# Designing a nanobody against a bacterial DUF2262 domain-containing protein

Target sequence: MTKAELETITVWDENGLGNLSLFIPLFSESLNVVLFPDYDQPREVTDKMTAIVNDLLQIKPEQLGRVKELLWEECLFAFHVADYGVEQQEGETHVEAHLREFGISNAEDALSKGTIKEIHIADEFTNRYAEIKVDTCSDNYISLVVKNGRIIDFGDDGVHLGWFEEDDLYLHKKRQKLMAE

Starting nanobody, numbered sequentially like the target: QVQLQQSGGGLVQAGGSLRLSCAASGRKYRNSARGWFRQAPGKEREFVGGISRFGILTTYADSVRGRFTISRDDAKATVYLQMNSLKPEDTAVYYCATGFSSRFRRYPFFAGIWGQGTQVTVSS

Predicted starting complex, target first:
């Protein structure tokens, strides 16, 4: 897409954010996309926003495997570190009880029982970032982080994209440490 | 529909302590990140601190660092703000919100889910 085409379909809201609908080939569906201008910048589509939109449109269908892996990892992490109030049956671990209660058996289930909600595009960093917002199968709201056209990791609504500027594995390392404890 | 129910607050003398609570209704946001904000009369709402999903990360405004502590009890879907060594300048209405992100500190918080607010008054 060109910058001009993108501007034509973008509607700017009262909070200074750009809203548009795009068909996203990776998910075979149309999603709401929200453009976040850098601080004090005018309400307009930038070259970087356009580049990030084109990154999203060019993510190959093979990347869906990566999405499934990350959503499965999120599910196991969530059920490992938290108590959702699920009653354990005899012979079950904490995680097993939660997988049973939520009906999740594998990465396919992690994707199919979640919902892709919308996409946020950040214009404030040197690298190109998008966040794919997901209501997960574990009842959490997270971001799949796209950096320069590649899905690298996930984080929650408290994630700071600046952590990925130097280390794609920053949050992954944090989670692995907690999983080992 | 998700609601954040706040409790705690009130009047306390300088140097005292208070604990605020923020409970989420329903399962969907039980483990979500939470932010605390405050608004004094005639001032803009300011960030106080936040806690990430599952408590992996906590963040505090410089004005409260070392005095305030955020914790969570996910079984009760509740986040706490423990306020120690309170000062008259801490007097404000305190709000909790879900959907906190460090990125959102550059923009208004857009989660759309806020607690009703709790008055904290610190007398000299």
């Amino acid at each position: 897409m060109t910058k001009a085409e993108l501007e034509t379909i973008t509607v700017w809201d009262e909070n200074g954010l750009g809203n548009l609908s795009l068909f996203i080939p990776l998910f075979s569906e149309s999603l709401n996309v929200v453009l976040f201008p850098d601080y004090d910048q005018p309400r307009e589509v930038t070259d970087k926003m356009t580049a990030i939109v084109n990154d999203l449109l060019q993510i190959k269908p093979e990347q869906l495997g990566r999405v499934k892996e990350l959503l499965w990892e999120e599910c196991l992490f969530a059920f490992h570190v938290a108590d959702y109030g699920v009653e354990q049956q005899e012979g079950e671990t904490h995680v097993e009880a939660h997988l049973r209660e939520f009906g999740i058996s594998n990465a396919e289930d992690a994707l199919s029982k979640g919902t892709i909600k919308e996409i946020h595009i950040a214009d404030e960093f040197t690298n190109r970032y998008a966040e794919i917002k997901v209501d997960t199968c574990s009842d959490n709201y997270i971001s799949l982080v796209v950096k320069n056209g590649r899905i690298i990791d996930f984080g929650d609504d408290g994630v700071h994209l600046g952590w990925f500027e130097e280390d794609d594995l920053y949050l992954h390392k944090k989670r692995q440490k907690l999983m080992a404890e | 529909q998700v609601q954040l129910q706040q409790s705690g607050g009130g009047l306390v003398q300088a140097g005292g302590s208070l604990r605020l609570s923020c409970a989420a209704s329903g399962r969907k946001y039980r483990n979500s990140a939470r932010g605390w904000f405050r608004q004094a009369p005639g001032k803009e709402r300011e960030f106080v601190g936040g806690i990430s999903r599952f408590g992996i990360l906590t963040t505090y405004a410089d004005s409260v660092r070392g005095r305030f502590t955020i914790s969570r009890d996910d079984a009760k879907a509740t986040v706490y703000l423990q306020m120690n060594s309170l000062k008259p300048e801490d007097t404000a209405v305190y709000y909790c919100a879900t959907g906190f992100s460090s990125r959102f500190r550059r923009y208004p918080f857009f989660a759309g889910i806020w607690g009703q607010g709790t008055q904290v008054t610190v007398s000299s």

All structures and binding effects here are computed predictions; none are measurements.

## Design 1: K28→Q/Y107→E

What's the verdict on the binder mutations K28→Q/Y107→E?

Result: Unfavourable, with weaker predicted binding. Before the change, binder K28 forms a salt bridge with target D135, while binder Y107 rests against target F36 and hydrogen-bonds to the P37 backbone. The mutant cannot be placed reliably, so its contacts are unknown. The starting sequence remains the template, the best design so far.

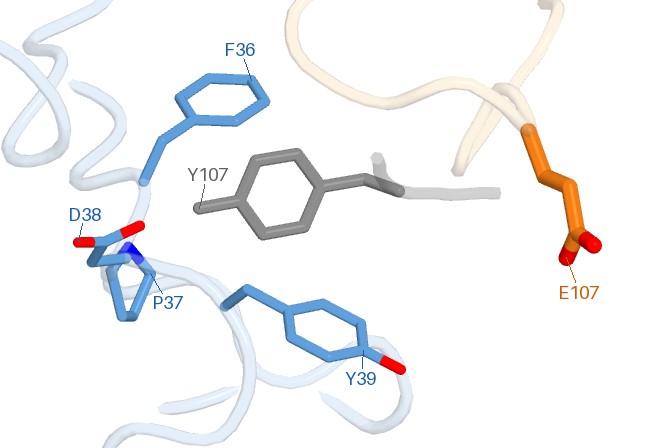
Y107→E overlaid on the template's pose near target F36 and P37, with the old side chain gray, the new one orange and target residues blue. These views use one predicted model apiece and draw its polar contacts as dashes; the discussion ignores those that don't recur across predictions.

## Design 2: G99→Y/F100→Y

Will G99→Y/F100→Y let the binder engage the target more strongly?

Result: No, less strongly, by prediction. In the template, binder G99 makes a backbone hydrogen bond to target D157, and binder F100 grazes target D157 and G158. No dependable pose emerges for the tyrosines. A ring replacing glycine may crowd this loop, though either mutation could be responsible.

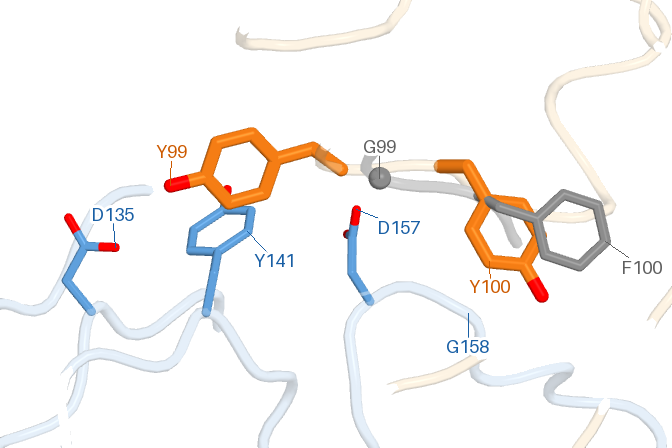
G99→Y/F100→Y beside target D135, Y141, D157 and G158.

## Design 3: R53→Q/F54→I/R106→D

Given R53→Q/F54→I/R106→D, would the binder hold the target more firmly?

Result: No, it is expected to hold about as firmly. Binder Q53 keeps the backbone hydrogen bond to target D156 but loses arginine's salt bridge to E74. Binder I54 stays against target F77, trading A78, V81 and A82 for K174 and L178. Binder D106 gives up salt bridges to target D38 and E124, while binder R103 switches from target E131 to E124, perhaps compensating. The template stays.

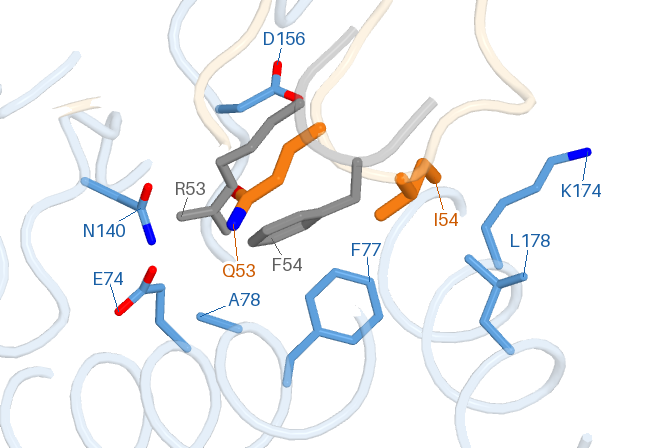
R53→Q/F54→I among target E74, F77, D156, K174 and L178.

## Design 4: G99→L/F110→Y

Does G99→L/F110→Y weaken the interaction between binder and target?

Result: No, the predicted interaction tightens greatly, and this becomes the template. Binder Y110 keeps phenylalanine's contacts with target L17 and F36 and adds V34 and H120. Binder L99 only brushes target D157, losing glycine's hydrogen bond. Elsewhere, binder Y29 meets target D135, and binder F100 engages target K133 and Y141. Broader coverage of the target's strands and resettled binder loops may explain the gain, but neither mutation is tested alone.

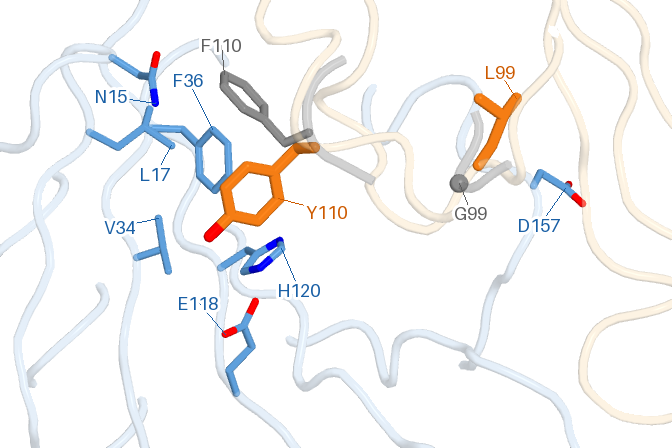
G99→L/F110→Y with target L17, V34, F36, H120 and D157.

## Design 5: R27→S/R103→Y/R106→L

What's the verdict on R27→S/R103→Y/R106→L?

Result: Unfavourable: modelled binding weakens. Binder S27 loses arginine's packing against target Y84 and F102 and its salt bridge to D139. Binder Y103 reaches target H120, A122 and E131 but forfeits the E124 salt bridge. Binder L106 still touches target Y39. Stripping positive charge from this acidic surface plausibly costs more than the new ring returns.

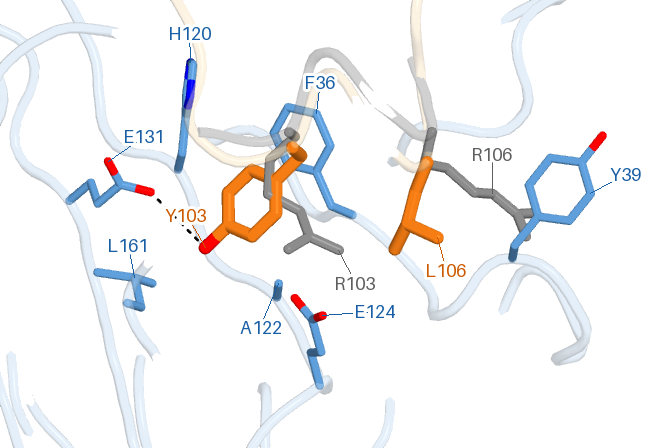
R103→Y/R106→L near target F36, Y39, H120, E124 and E131.

## Design 6: F100→L/R103→G

Will F100→L/R103→G make the binder engage more strongly?

Result: No, it is predicted to engage less strongly. Binder L100 preserves the backbone hydrogen bond to target K133 and the contact with Y141. Binder G103, lacking a side chain, loses the salt bridge to target E124 and most contact with F36, making it the likelier cause.

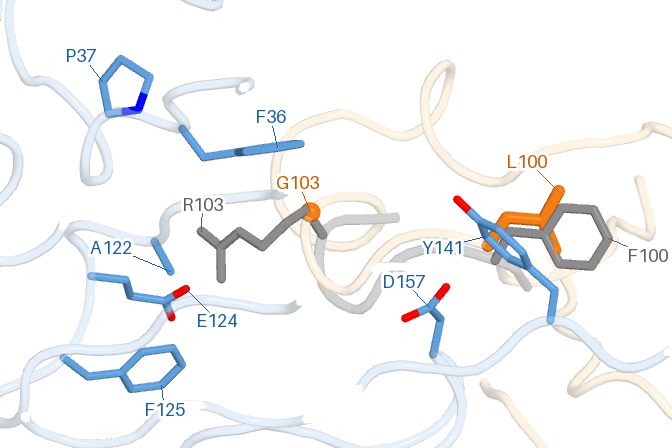
F100→L/R103→G with target F36, E124 and Y141.

## Design 7: I56→L/F109→G

With I56→L/F109→G in place, would the binder hold on more firmly?

Result: No, the computed hold is about the same. Where binder I56 meets only target K174, leucine also reaches F77, R175 and L178. Binder G109, however, abandons the ring's contacts with target N15 and L17. Gain and loss may cancel, and the template is unchanged.

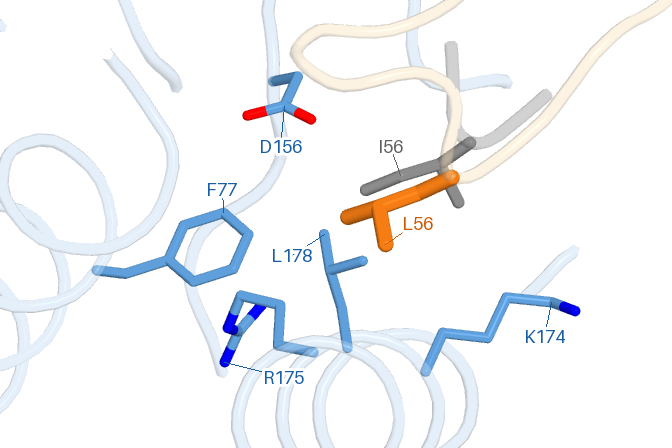
I56→L beside target F77, K174, R175 and L178.

## Design 8: L99→F/Y107→W

Does L99→F/Y107→W weaken the interaction?

Result: Yes, the predicted interaction weakens. Binder F99 lies against target D157 and G158, making more contact than leucine does. Binder W107 still covers target L17 and F36 but loses tyrosine's hydrogen bond to the P37 backbone. The missing hydroxyl may matter, or a ring at binder position 99 may fit poorly despite its contacts.

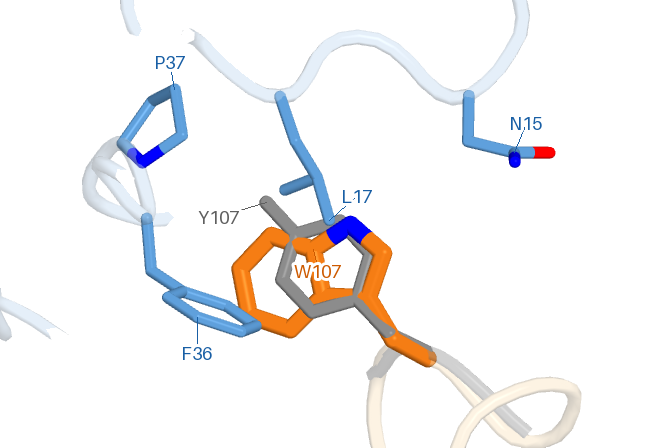
Y107→W near target L17, F36 and P37.

## Design 9: I56→L/S101→T

What's the verdict on I56→L/S101→T?

Result: Favourable: predicted binding improves, and both mutations enter the template. Binder L56 extends from target K174 to F77 and L178, a largely hydrophobic helical patch that should suit leucine. Binder T101, like serine, only skims target F36, H120, K133 and G158, now brushing D157 too. Unlike design 7, this one retains binder F109, which may let leucine's benefit show, although threonine could also contribute.

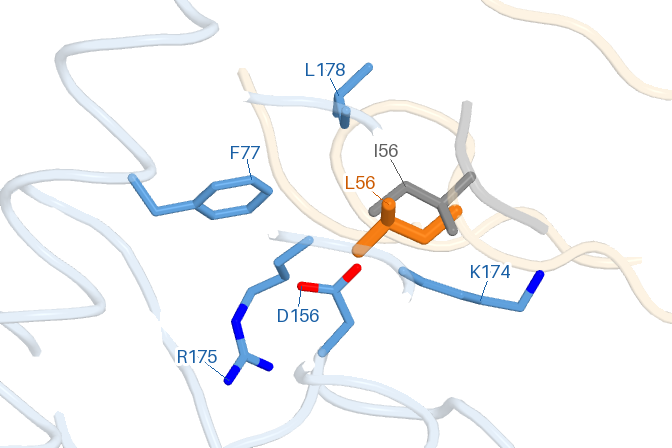
I56→L among target F77, D156, K174 and L178.

## Design 10: R27→Y/T101→S

Will R27→Y/T101→S let the binder engage the target more strongly?

Result: No, far less strongly in the prediction. Binder Y27 finds no stable partner, losing arginine's contacts with target Y84 and F102 and its salt bridge to D139. Binder S101 remains in light contact, while binder Y110 loses a hydrogen bond to target E118. As in design 5, removing binder R27 looks costly, though restoring serine may add to the loss.

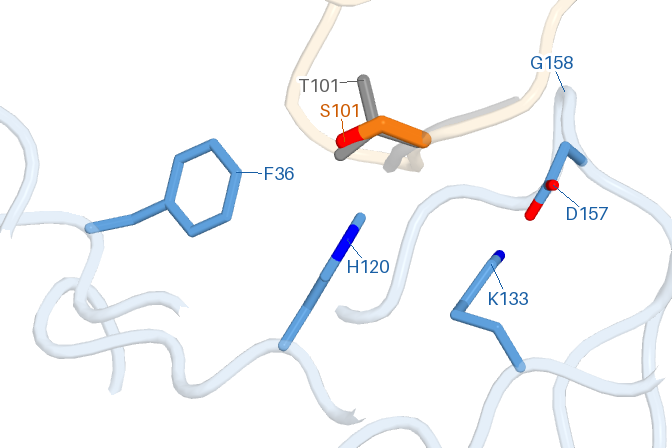
T101→S with target F36, H120, K133, D157 and G158.

## Design 11: Y29→Q/L56→R/R106→K

If it carried Y29→Q/L56→R/R106→K, would the binder hold on more firmly?

Result: No, it is expected to hold far less firmly. In the template, binder Y29 hydrogen-bonds to target D135, nestles against N140 and Y141, and pairs backbones with D139. The mutant has no trustworthy pose. Losing that ring could hurt, as could placing binder R56 beside positively charged target K174. Binder K106 keeps the charge that pairs with target D38 and E124, but has shorter reach.

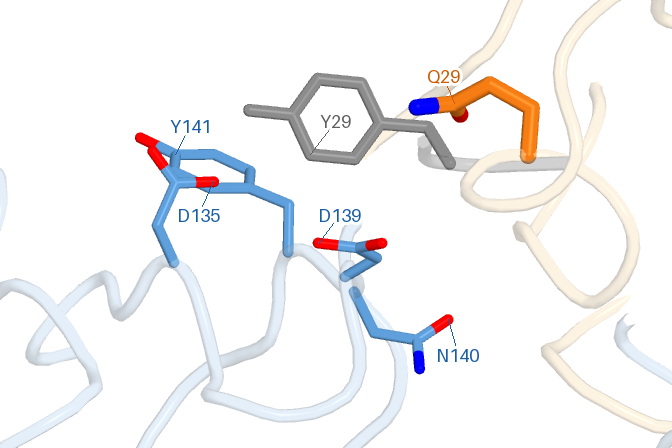
Y29→Q overlaid on the template's pose near target D135, D139, N140 and Y141.

## Design 12: S52→N/S102→N

Does S52→N/S102→N weaken the interaction between binder and target?

Result: Yes, the modelled interaction weakens sharply. Binder N52 retains little of serine's contact with target D156. Binder N102 swaps a hydrogen bond to target E131 for one to the V159 backbone. Binder R53 also loses its salt bridge to target D156, and binder F54 leaves target A78 and A82. The larger amides may push neighbouring residues out of place.

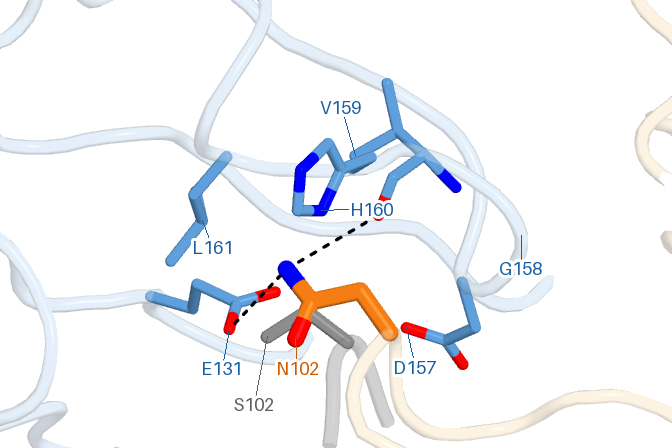
S102→N beside target E131, V159 and H160.

## Design 13: Y29→I/L57→Y/R106→F

What's the verdict on Y29→I/L57→Y/R106→F?

Result: Unfavourable, with much weaker predicted binding. Binder I29 loses tyrosine's whole network with target D135, D139, N140 and Y141. Binder F106 keeps target Y39 but cannot form salt bridges with D38 and E124. Binder Y57 stays on target W163 and gains a hydrogen bond to D156, whose salt bridge with binder R53 disappears. Together with design 11, this suggests that binder Y29 is an anchor, though neither design isolates it.

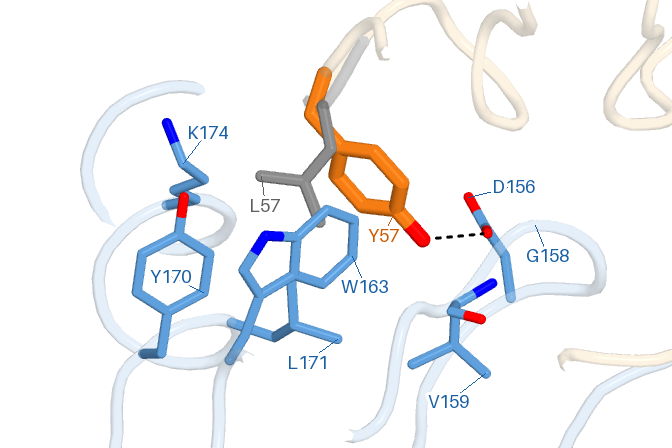
L57→Y among target D156, G158, W163 and L171.

## Design 14: L99→W/R103→K

Will L99→W/R103→K make the binder engage more strongly?

Result: No, computed binding is far weaker. Binder W99 loses leucine's packing and backbone hydrogen bond with target G158. Binder K103 remains against target F36, but its salt bridge moves from E124 to E131, and binder S102 loses its hydrogen bond to that same E131. New bonds to target D157 do not rescue the design. Tryptophan may be too bulky, and lysine's charge may not substitute for arginine's geometry.

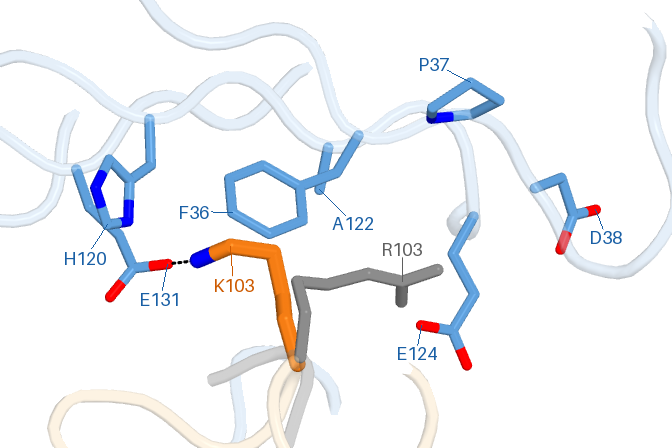
R103→K near target F36, E124 and E131.

## Design 15: T101→K/F109→L

Given T101→K/F109→L, would the binder hold the target more firmly?

Result: No, far less firmly, according to the prediction. Binder T101 sits close to target H120 and K133, while binder F109 leans on target N15 and L17. With no reliable mutant structure, the cause is conjecture: a long, positive lysine could be crowded or repelled by target K133, and leucine may cover less surface than the ring.

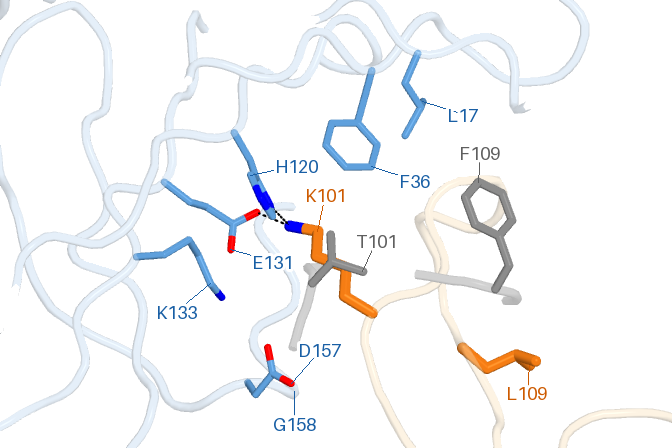
T101→K/F109→L with target L17, F36, H120 and K133.

## Design 16: R27→Y/T101→L

Does R27→Y/T101→L weaken the interaction?

Result: Yes, the predicted interaction weakens greatly. No convincing pose is found. Binder Y27 cannot reproduce arginine's salt bridge to target D139, and binder L101 may overfill the space threonine occupies near target F36 and K133. Design 10 shares R27→Y and also falls steeply, so the leucine need not be to blame.

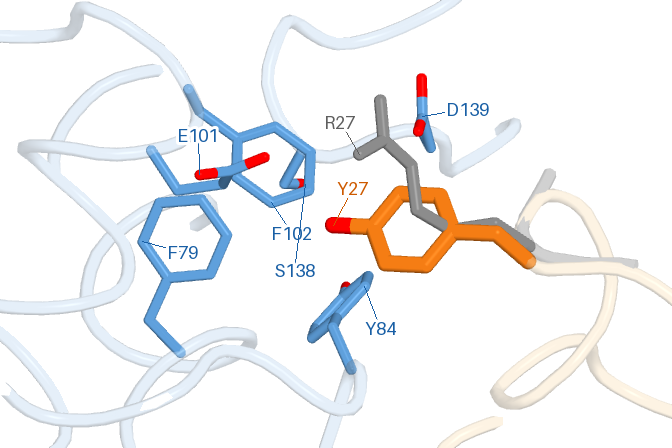
R27→Y overlaid on the template's pose near target Y84, F102 and D139.

## Design 17: R53→Q/F54→Y/L57→G

What's the verdict on R53→Q/F54→Y/L57→G?

Result: Favourable: predicted binding improves, and all three mutations are kept. Binder Y54 stays against target F77, A78 and V81, leaving A82 but adding a hydrogen bond to N140. Binder Q53 retains the backbone hydrogen bond to target D156 without arginine's salt bridges. Binder G57 sheds most of leucine's packing around target W163, while binder N31, A33 and S52 gain contacts with target Y84, D157 and G158, respectively. The new hydroxyl and resettled loops may outweigh the losses, but the credit cannot be divided.

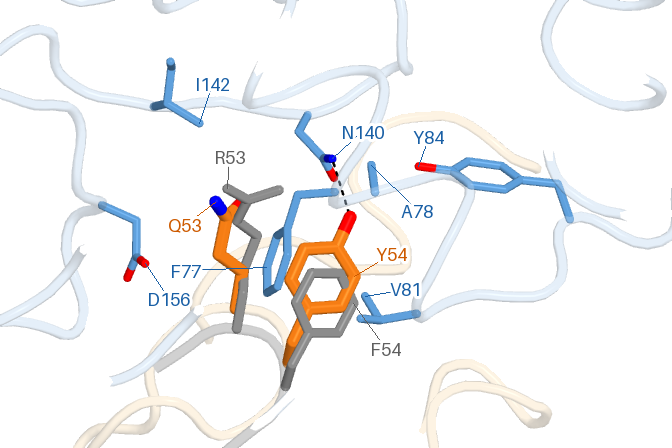
R53→Q/F54→Y beside target F77, A78, V81, N140 and D156.

## The best design and what the target wants

Design 17 is the best overall, with far stronger predicted binding than the start and a confidently modelled interface. It carries R53→Q/F54→Y/I56→L/L57→G/G99→L/S101→T/F110→Y.

Final sequence: QVQLQQSGGGLVQAGGSLRLSCAASGRKYRNSARGWFRQAPGKEREFVGGISQYGLGTTYADSVRGRFTISRDDAKATVYLQMNSLKPEDTAVYYCATLFTSRFRRYPFYAGIWGQGTQVTVSS

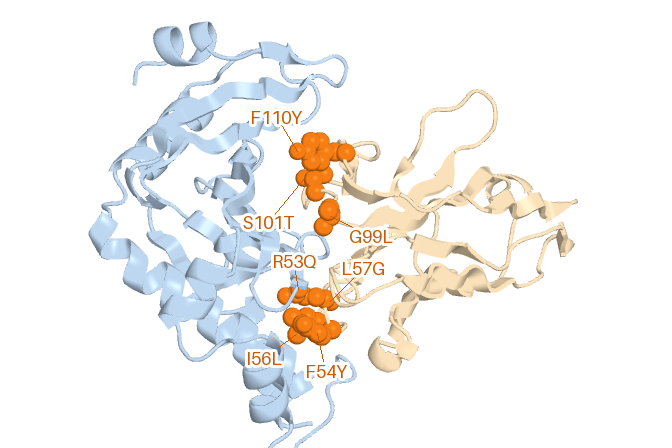
The final complex, with the target pale blue, the binder pale orange and side chains that differ from the start as orange spheres.

Because every design combines mutations, preferences at single positions are inferences. The predictions favour tyrosines that both pack and hydrogen-bond. Binder Y107 and Y110 cover target L17 and F36 while bonding to the P37 backbone and E118. Binder Y29 fits against target D135, N140 and Y141. Binder Y54, alongside the aliphatic L56, covers the helical surface around target F77.

They also favour arginine at binder position 27, beside target D139 and F102, and at binder position 103, beside target E124 and F36. Salt bridges from binder positions 53 and 106 appear more dispensable.

Near the target's D156–V159 loop, modest size is favoured: leucine at binder position 99, threonine at 101, serine at 52 and 102, and glycine tolerated at 57. The predictions argue against aromatic rings at binder position 99, long side chains at 101, positive charge at 56, and giving up binder R27, Y29, R103 or Y107.